Q: The target is a nuclear transport factor 2 family protein from Actinomycetes: MPDIDELARGYLASWNESDPAARRALVDALWTDDARYADPIVSADGRQAIEDVMATAQRRFPGLVYRPAGKVDAHRHAARLTWELAPPGGPAVIIGLAVLITARDRLHRVYGFLDPVPVPVPVPVALPVGVSTAVPATAPATVPTGTLHQELNVDP

The starting design is a 67-residue minibinder: SKKLTEEEKEKIKKMIKKLKRVLKTLQKELKKALKQPGNPEARKQAKVYKRFIKNVKRTIKELEEML

Computed backbone of the complex, before any changes:
Amino acid sequence: MPDIDELARGYLASWNESDPAARRALVDALWTDDARYADPIVSADGRQAIEDVMATAQRRFPGLVYRPAGKVDAHRHAARLTWELAPPGGPAVIIGLAVLITARDRLHRVYGFLDPVPVPVPVPVALPVGVSTAVPATAPATVPTGTLHQELNVDP
Amino acid sequence: SKKLTEEEKEKIKKMIKKLKRVLKTLQKELKKALKQPGNPEARKQAKVYKRFIKNVKRTIKELEEML
């Protein structure tokens, strides 16, 4: 029986999965058949519509990846997942939050929030050893919208 | 914070290239949404796309300044 942390990781994996058959298999495995997804841009009822939202997001953000931004906070049937959308290894362009609600050990309702206050000073590459990011002022994390990724707890 | 190796410069250039592709895609989506003035969903989408475009442009500019 997958716990909610595993569901959150799988959730992000599905947004990053570029193969339509593999992405659909993830959606079938992770979501209830009556699941609903909603964010400020789109709402989707059922697995097919949810998969379609993910496919559309990949076309809108070609070459970017969704990754976790911090740890997943989870309890009972709910999780809070902060995520980033970024070029691989690069600075976040969009930051968001997803609230994941489970039923029957699957994702049942997901609400995406977008608060686009991105980090104002991106750190796109690993800094050389001995050079800190002591100067950069960072914006607060934003609430996610309906594009989510699979990389959980990937701290740089 | 200005002494970039050639490797680091190349990584930044690749990021800029990816972001310019994203910018072009978002601009097309915004244009499509703006062509539907009577559709309230398209208006909401246009507002979100404008925000995404602003963020992408800012990030590109900051990366370019590092080169």

How does it sit on the target?

A: The structures and binding effects are all computed and may be mistaken. Two binder helices make contact. On the first, M15 and L19 lie against the target loop around P87, V22 meets target F61, P62 and L64, and T25, L26 and E29 gather at target R60 and F61. On the second, Q45 and V48 touch target I41, F52 rests on a hydrophobic patch, and T59 and L63 reach target V93 and P91.

Q: What does E29Y do in the binder's first helix?

A: E29 lies against target R60 and forms a salt bridge with it. The mutation is computed to be unfavorable, so the starting design remains the incumbent. The variant has no reliable pose, but a neutral tyrosine presumably cannot replace the charge pairing.

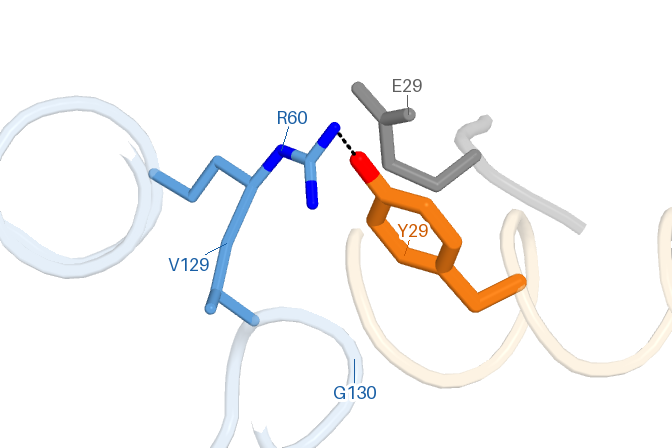
E29Y is shown with the old side chain gray, the new one orange, and target R60, V129 and G130 blue. Dashes in these pictures mark polar contacts in a single prediction; the text counts only contacts that most of the models share.

Q: What about K44R with R51L, in the second helix?

A: K44 has no stable partner, while R51 touches target P116. The pair is predicted to be highly advantageous and becomes the incumbent. R44 hydrogen-bonds to the backbone of target P40, and L51 grazes target T147. The binder also shifts, bringing R21 onto target P62 and N55 onto target V117. The new bond and seating may explain the gain, though neither mutation can be credited alone.

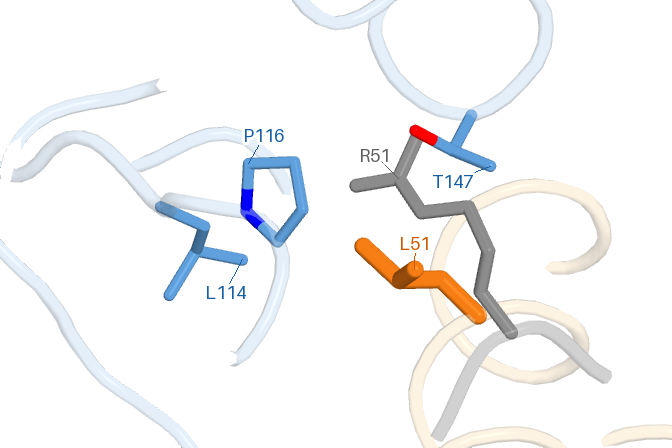
R51L is shown with target L114, P116 and T147.

Q: And R43H, in the same helix?

A: R43 makes no lasting contact with the target. Histidine is predicted to be tolerated, with no real gain, and is not kept. The pose moves, but H43 also finds no partner, which probably explains the indifference.

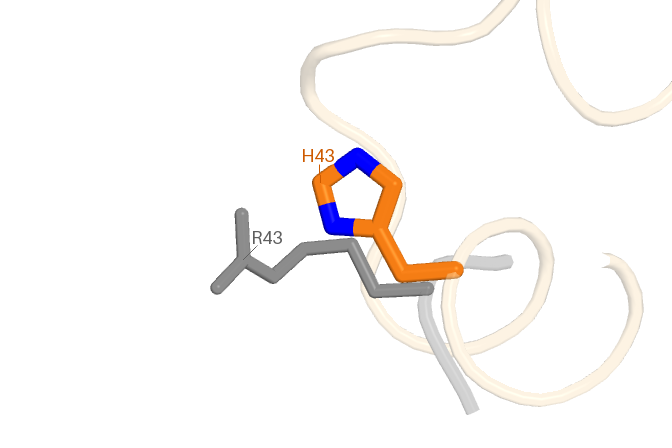
R43H is shown with no target residue near enough to draw.

Q: How does F52H fare?

A: F52, on the second helix, sits among target I41, F61, I94 and L114. Histidine is expected to hurt badly, and the incumbent stays. No dependable pose emerges. A smaller, polar ring is likely a poor match for these greasy side chains, which offer its nitrogens no hydrogen bonds.

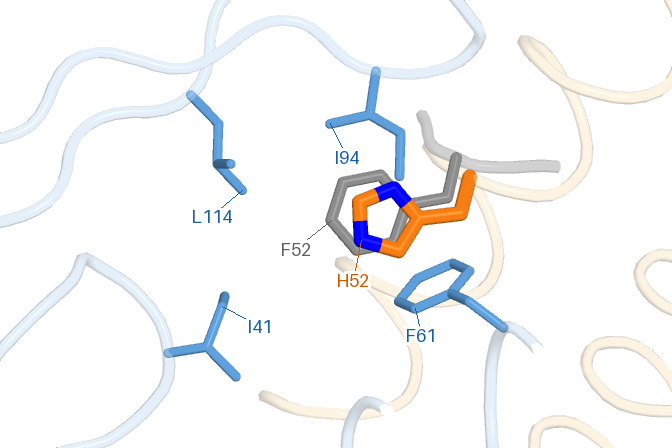
F52H is shown with target I41, F61, I94 and L114.

Q: What happens with N55G, a turn further along?

A: N55 hydrogen-bonds to the backbone of target V93 and touches both V93 and V117. Glycine is computed to be unfavorable and is dropped. G55 only brushes V93. The binder resettles with L51 against target I94, L114 and P116, but R21 leaves target P62, and both Q45's bond and F52's contact with target I41 disappear. Lost hydrogen bonds and a more flexible helix may outweigh the new packing.

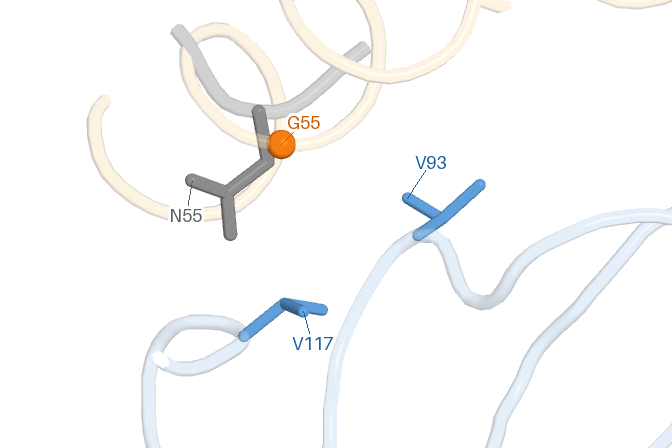
N55G is shown with target V93 and V117.

Q: What about L19F and T59I, one on each helix?

A: L19 rests on target L64 and P87, and T59 on target V93. The combination is predicted to be severely damaging and is set aside. The variant cannot be placed with confidence. Extra bulk may crowd the interface, but either mutation could be responsible.

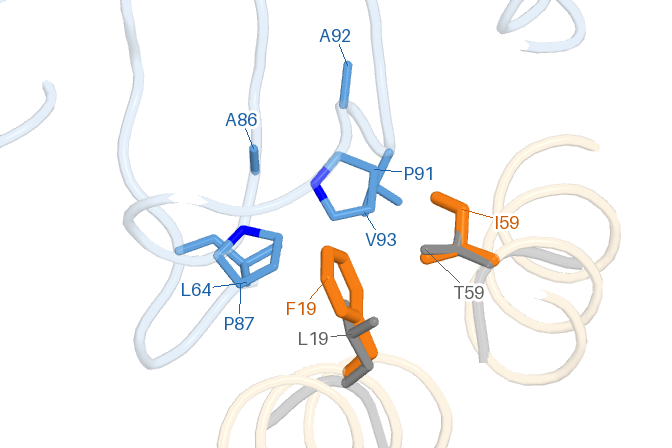
L19F and T59I are laid onto the earlier pose, with target L64, P87, P91 and V93.

Q: And R21S together with R44L?

A: R21, on the first helix, touches target P62, and R44 bonds to the backbone of target P40. This variant is expected to hurt, so both arginines stay. In a shifted pose, S21 scarcely reaches P62, L44 leans on P40, and binder K18 meets target P88. Leucine's side chain cannot donate a hydrogen bond, a plausible cost that cannot be separated from the effect of shortening R21.

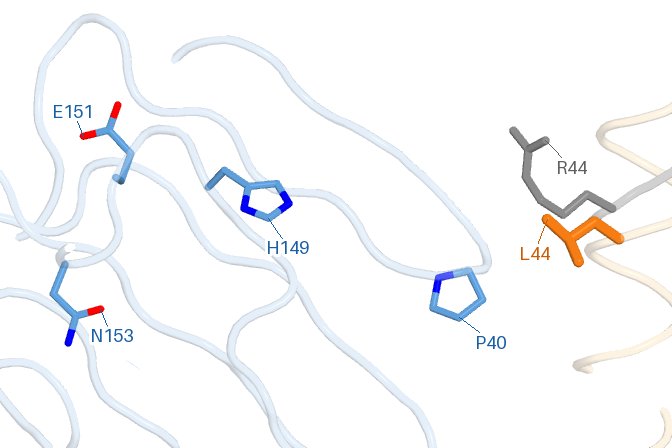
R44L is shown with target P40, H149, E151 and N153.

Q: What does Y49F do?

A: Y49, on the second helix, lies against target R60 and hydrogen-bonds to it. Removing the hydroxyl is computed to be favorable, and F49 joins the incumbent. The ring still touches R60 and now meets target I41. As the pose adjusts, binder E29 settles against R60 and R21 leaves target P62. This partly hydrophobic spot may suit a nonpolar side chain, even at the price of a hydrogen bond.

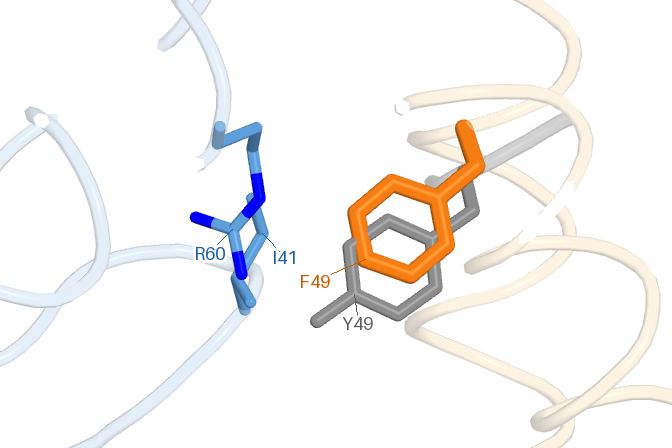
Y49F is shown with target I41 and R60.

Q: What if E29Y is combined with L51I?

A: E29 has its salt bridge to target R60, and L51 now touches target P116. The pair is predicted to be very damaging and is not adopted. There is no trustworthy pose to inspect. Losing the salt bridge fits the earlier result for E29Y, and isoleucine, less suited to helices than leucine, might add to the cost.

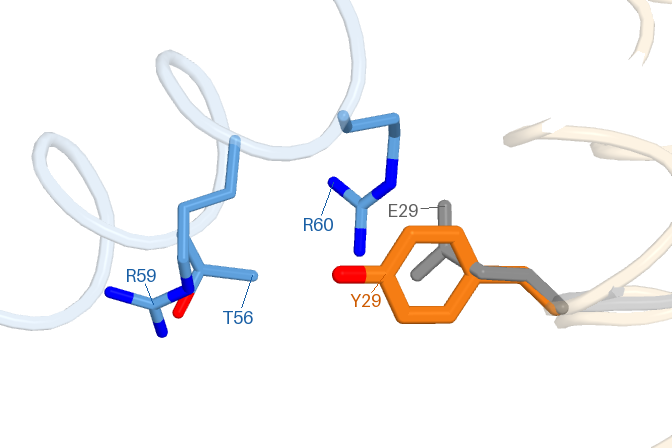
E29Y is laid onto the earlier pose, with target T56, R59 and R60.

Q: How about L26Q, in the first helix?

A: L26 nestles against target R60 and F61. Glutamine is computed to be strongly unfavorable, so leucine stays. Q26 still touches F61 and even bonds to the backbone of R60, but binder E29 loses its packing against that arginine. The new bond probably fails to repay the cost of taking a polar amide out of water.

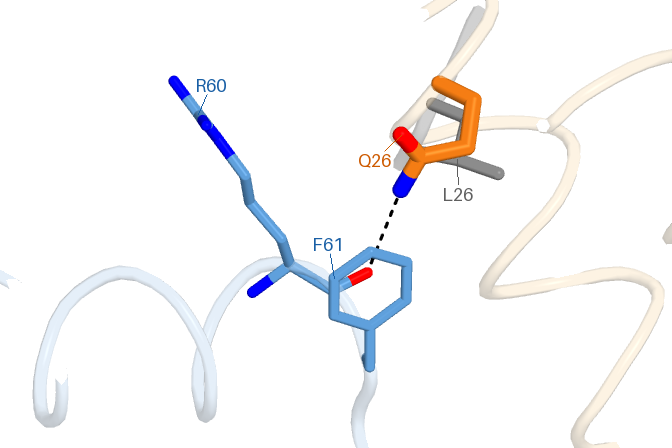
L26Q is shown with target R60 and F61.

Q: And M15V, earlier in that helix?

A: M15 lies across target P87 and G90. Valine is expected to hurt considerably, leaving the incumbent unchanged. V15 reaches only P87, while binder L19 and R44 lose their packing against target L64 and P40, respectively. A short, branched side chain may be unable to span this loop.

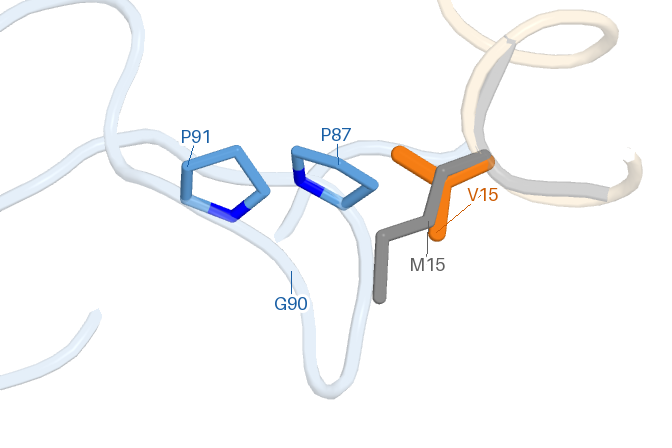
M15V is shown with the old binder laid onto the new pose, beside target P87, G90 and P91.

Q: What about M15Q with K18T?

A: M15 again starts on target P87 and G90, while K18 only skims target P62, G63 and P88. The pair is predicted to be advantageous, and both mutations enter the incumbent. Q15 keeps P87 and hydrogen-bonds to the backbone of target P88 and G89, and T18 rests on target G63. Binder L19, L26 and R44 lose packing against target L64, F61 and P40, respectively. Glutamine may combine methionine's reach with an amide suited to exposed backbone, although T18 could share the credit.

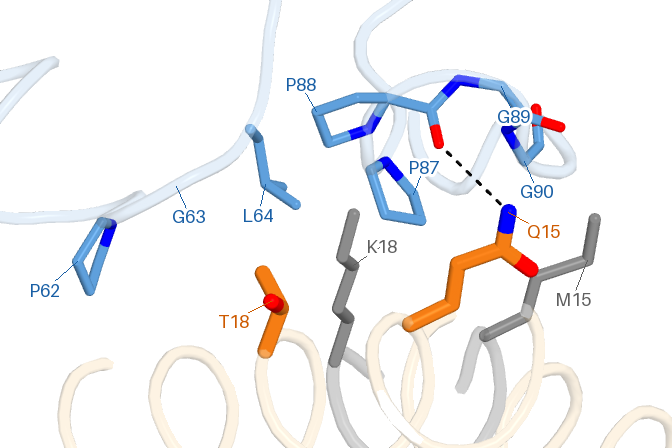
M15Q and K18T are shown with target P62 through L64 and P87 through G90.

Q: What does E62S do, near the end of the second helix?

A: Binder E62 makes glancing contact with target P120. Serine is computed to be about neutral and is not retained. S62 sits against P120, but this peripheral contact apparently adds little.

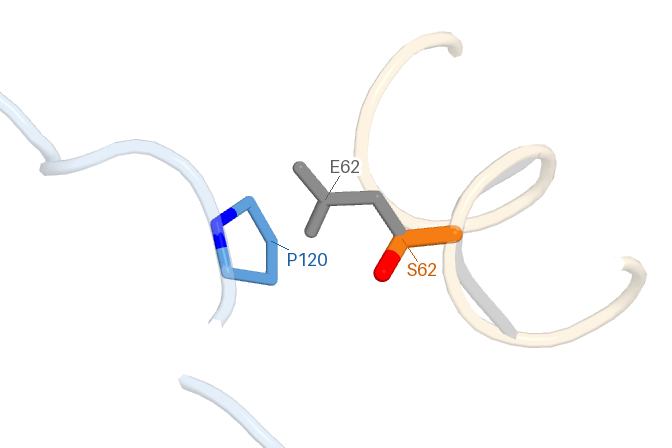
E62S is shown with the old binder laid onto the new pose, beside target P120.

Q: And F49I?

A: F49 touches target I41 and R60. Isoleucine is predicted to be tolerated, without improving on the incumbent, so F49 stays. I49 has no persistent contact, binder F52 picks up target R60, and Q45 loses its bond to target I41. F52 may compensate, or the earlier gain here may owe more to removing the hydroxyl than to the ring's contacts.

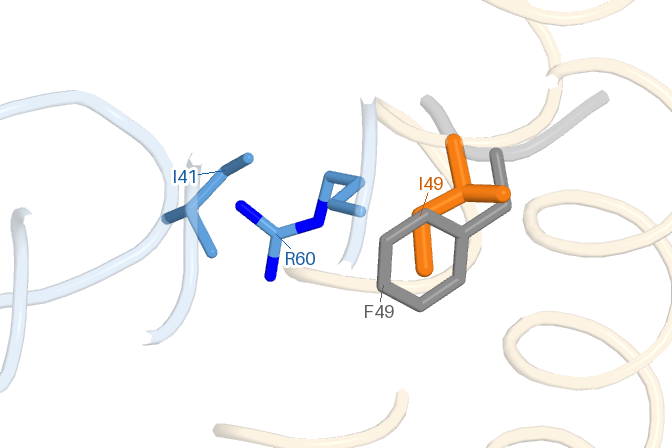
F49I is shown with target I41 and R60.

Q: How do E41N and V48A fare together?

A: Both are on the second helix, where E41 grazes target I41 and V48 presses against it. The variant is expected to neither help nor hurt and is not carried forward. N41 has no regular partner, while A48 still meets I41. Binder Q45 loses its bond to I41 and F49 its contact there. The contacts do not explain why these losses cost so little.

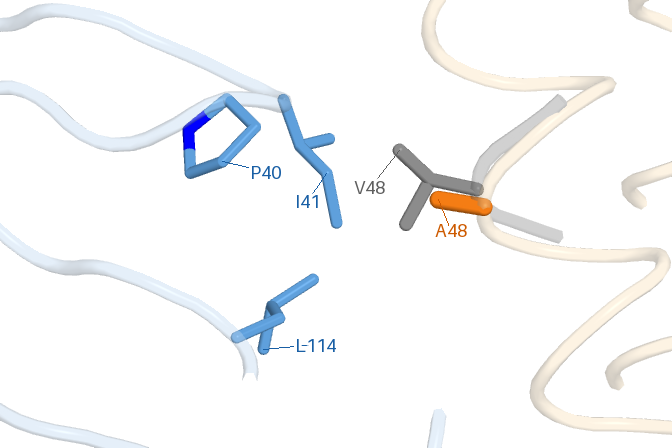
V48A is shown with target P40, I41 and L114.

Q: What about K24G?

A: K24, on the first helix, has no sustained contact with the target. Glycine is predicted to be tolerated, with no advantage, and the incumbent stands. G24 has no steady partner either, so the interface probably has little to lose here.

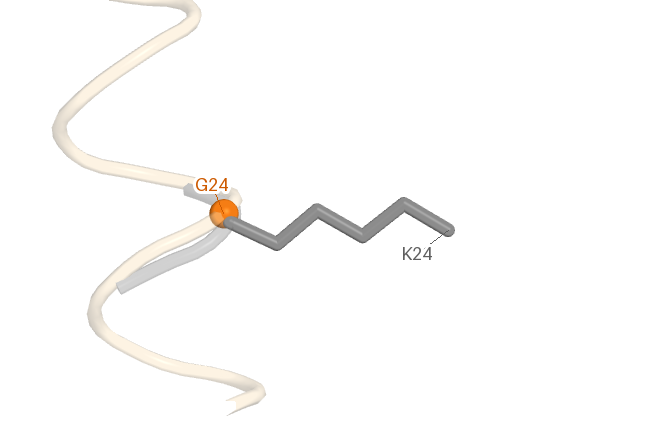
K24G is shown with no target residue close enough to draw.

Q: Which design comes out best overall?

A: The incumbent carrying M15Q, K18T, K44R, Y49F and R51L is computed to be far more favorable than the start, and its interface is modelled with confidence. Its sequence is: SKKLTEEEKEKIKKQIKTLKRVLKTLQKELKKALKQPGNPEARRQAKVFKLFIKNVKRTIKELEEML

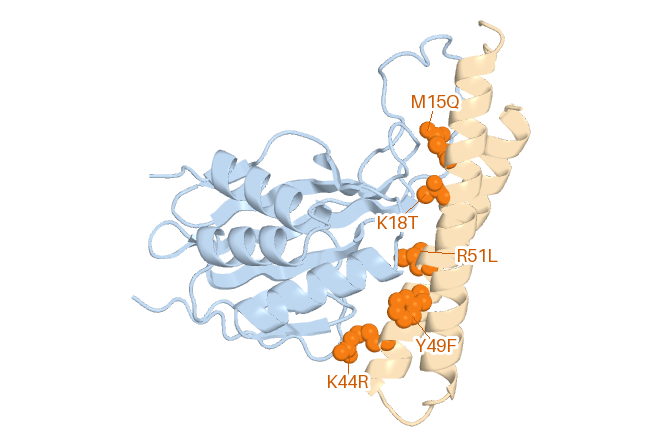
The whole final complex is shown with the target pale blue, the binder pale orange, and side chains that differ from the start as orange spheres.

Q: What does this target want from a binder?

A: The predictions favor a hydrophobic center, with binder F52 against target I41, F61, I94 and L114, and V22 against target F61, P62 and L64. Around target R60, they favor an acidic E29, a nonpolar L26, and phenylalanine or isoleucine over tyrosine at position 49.

Around that center, they favor polar side chains that reach the target's backbone: Q15 to P88 and G89, N55 to V93, and possibly R44 near P40, though its bond is not among the final contacts. The support for Q15 with T18, and for R44 with L51, applies to each pair as a whole. Binder positions 24, 41, 43, 48 and 62 accept the substitutions tried.

The predictions argue against polar replacements for F52 or L26, tyrosine at 29, valine at 15, glycine at 55, and enlarging 19 and 59 together. An added hydrogen bond appears useful only where the surroundings suit a polar group.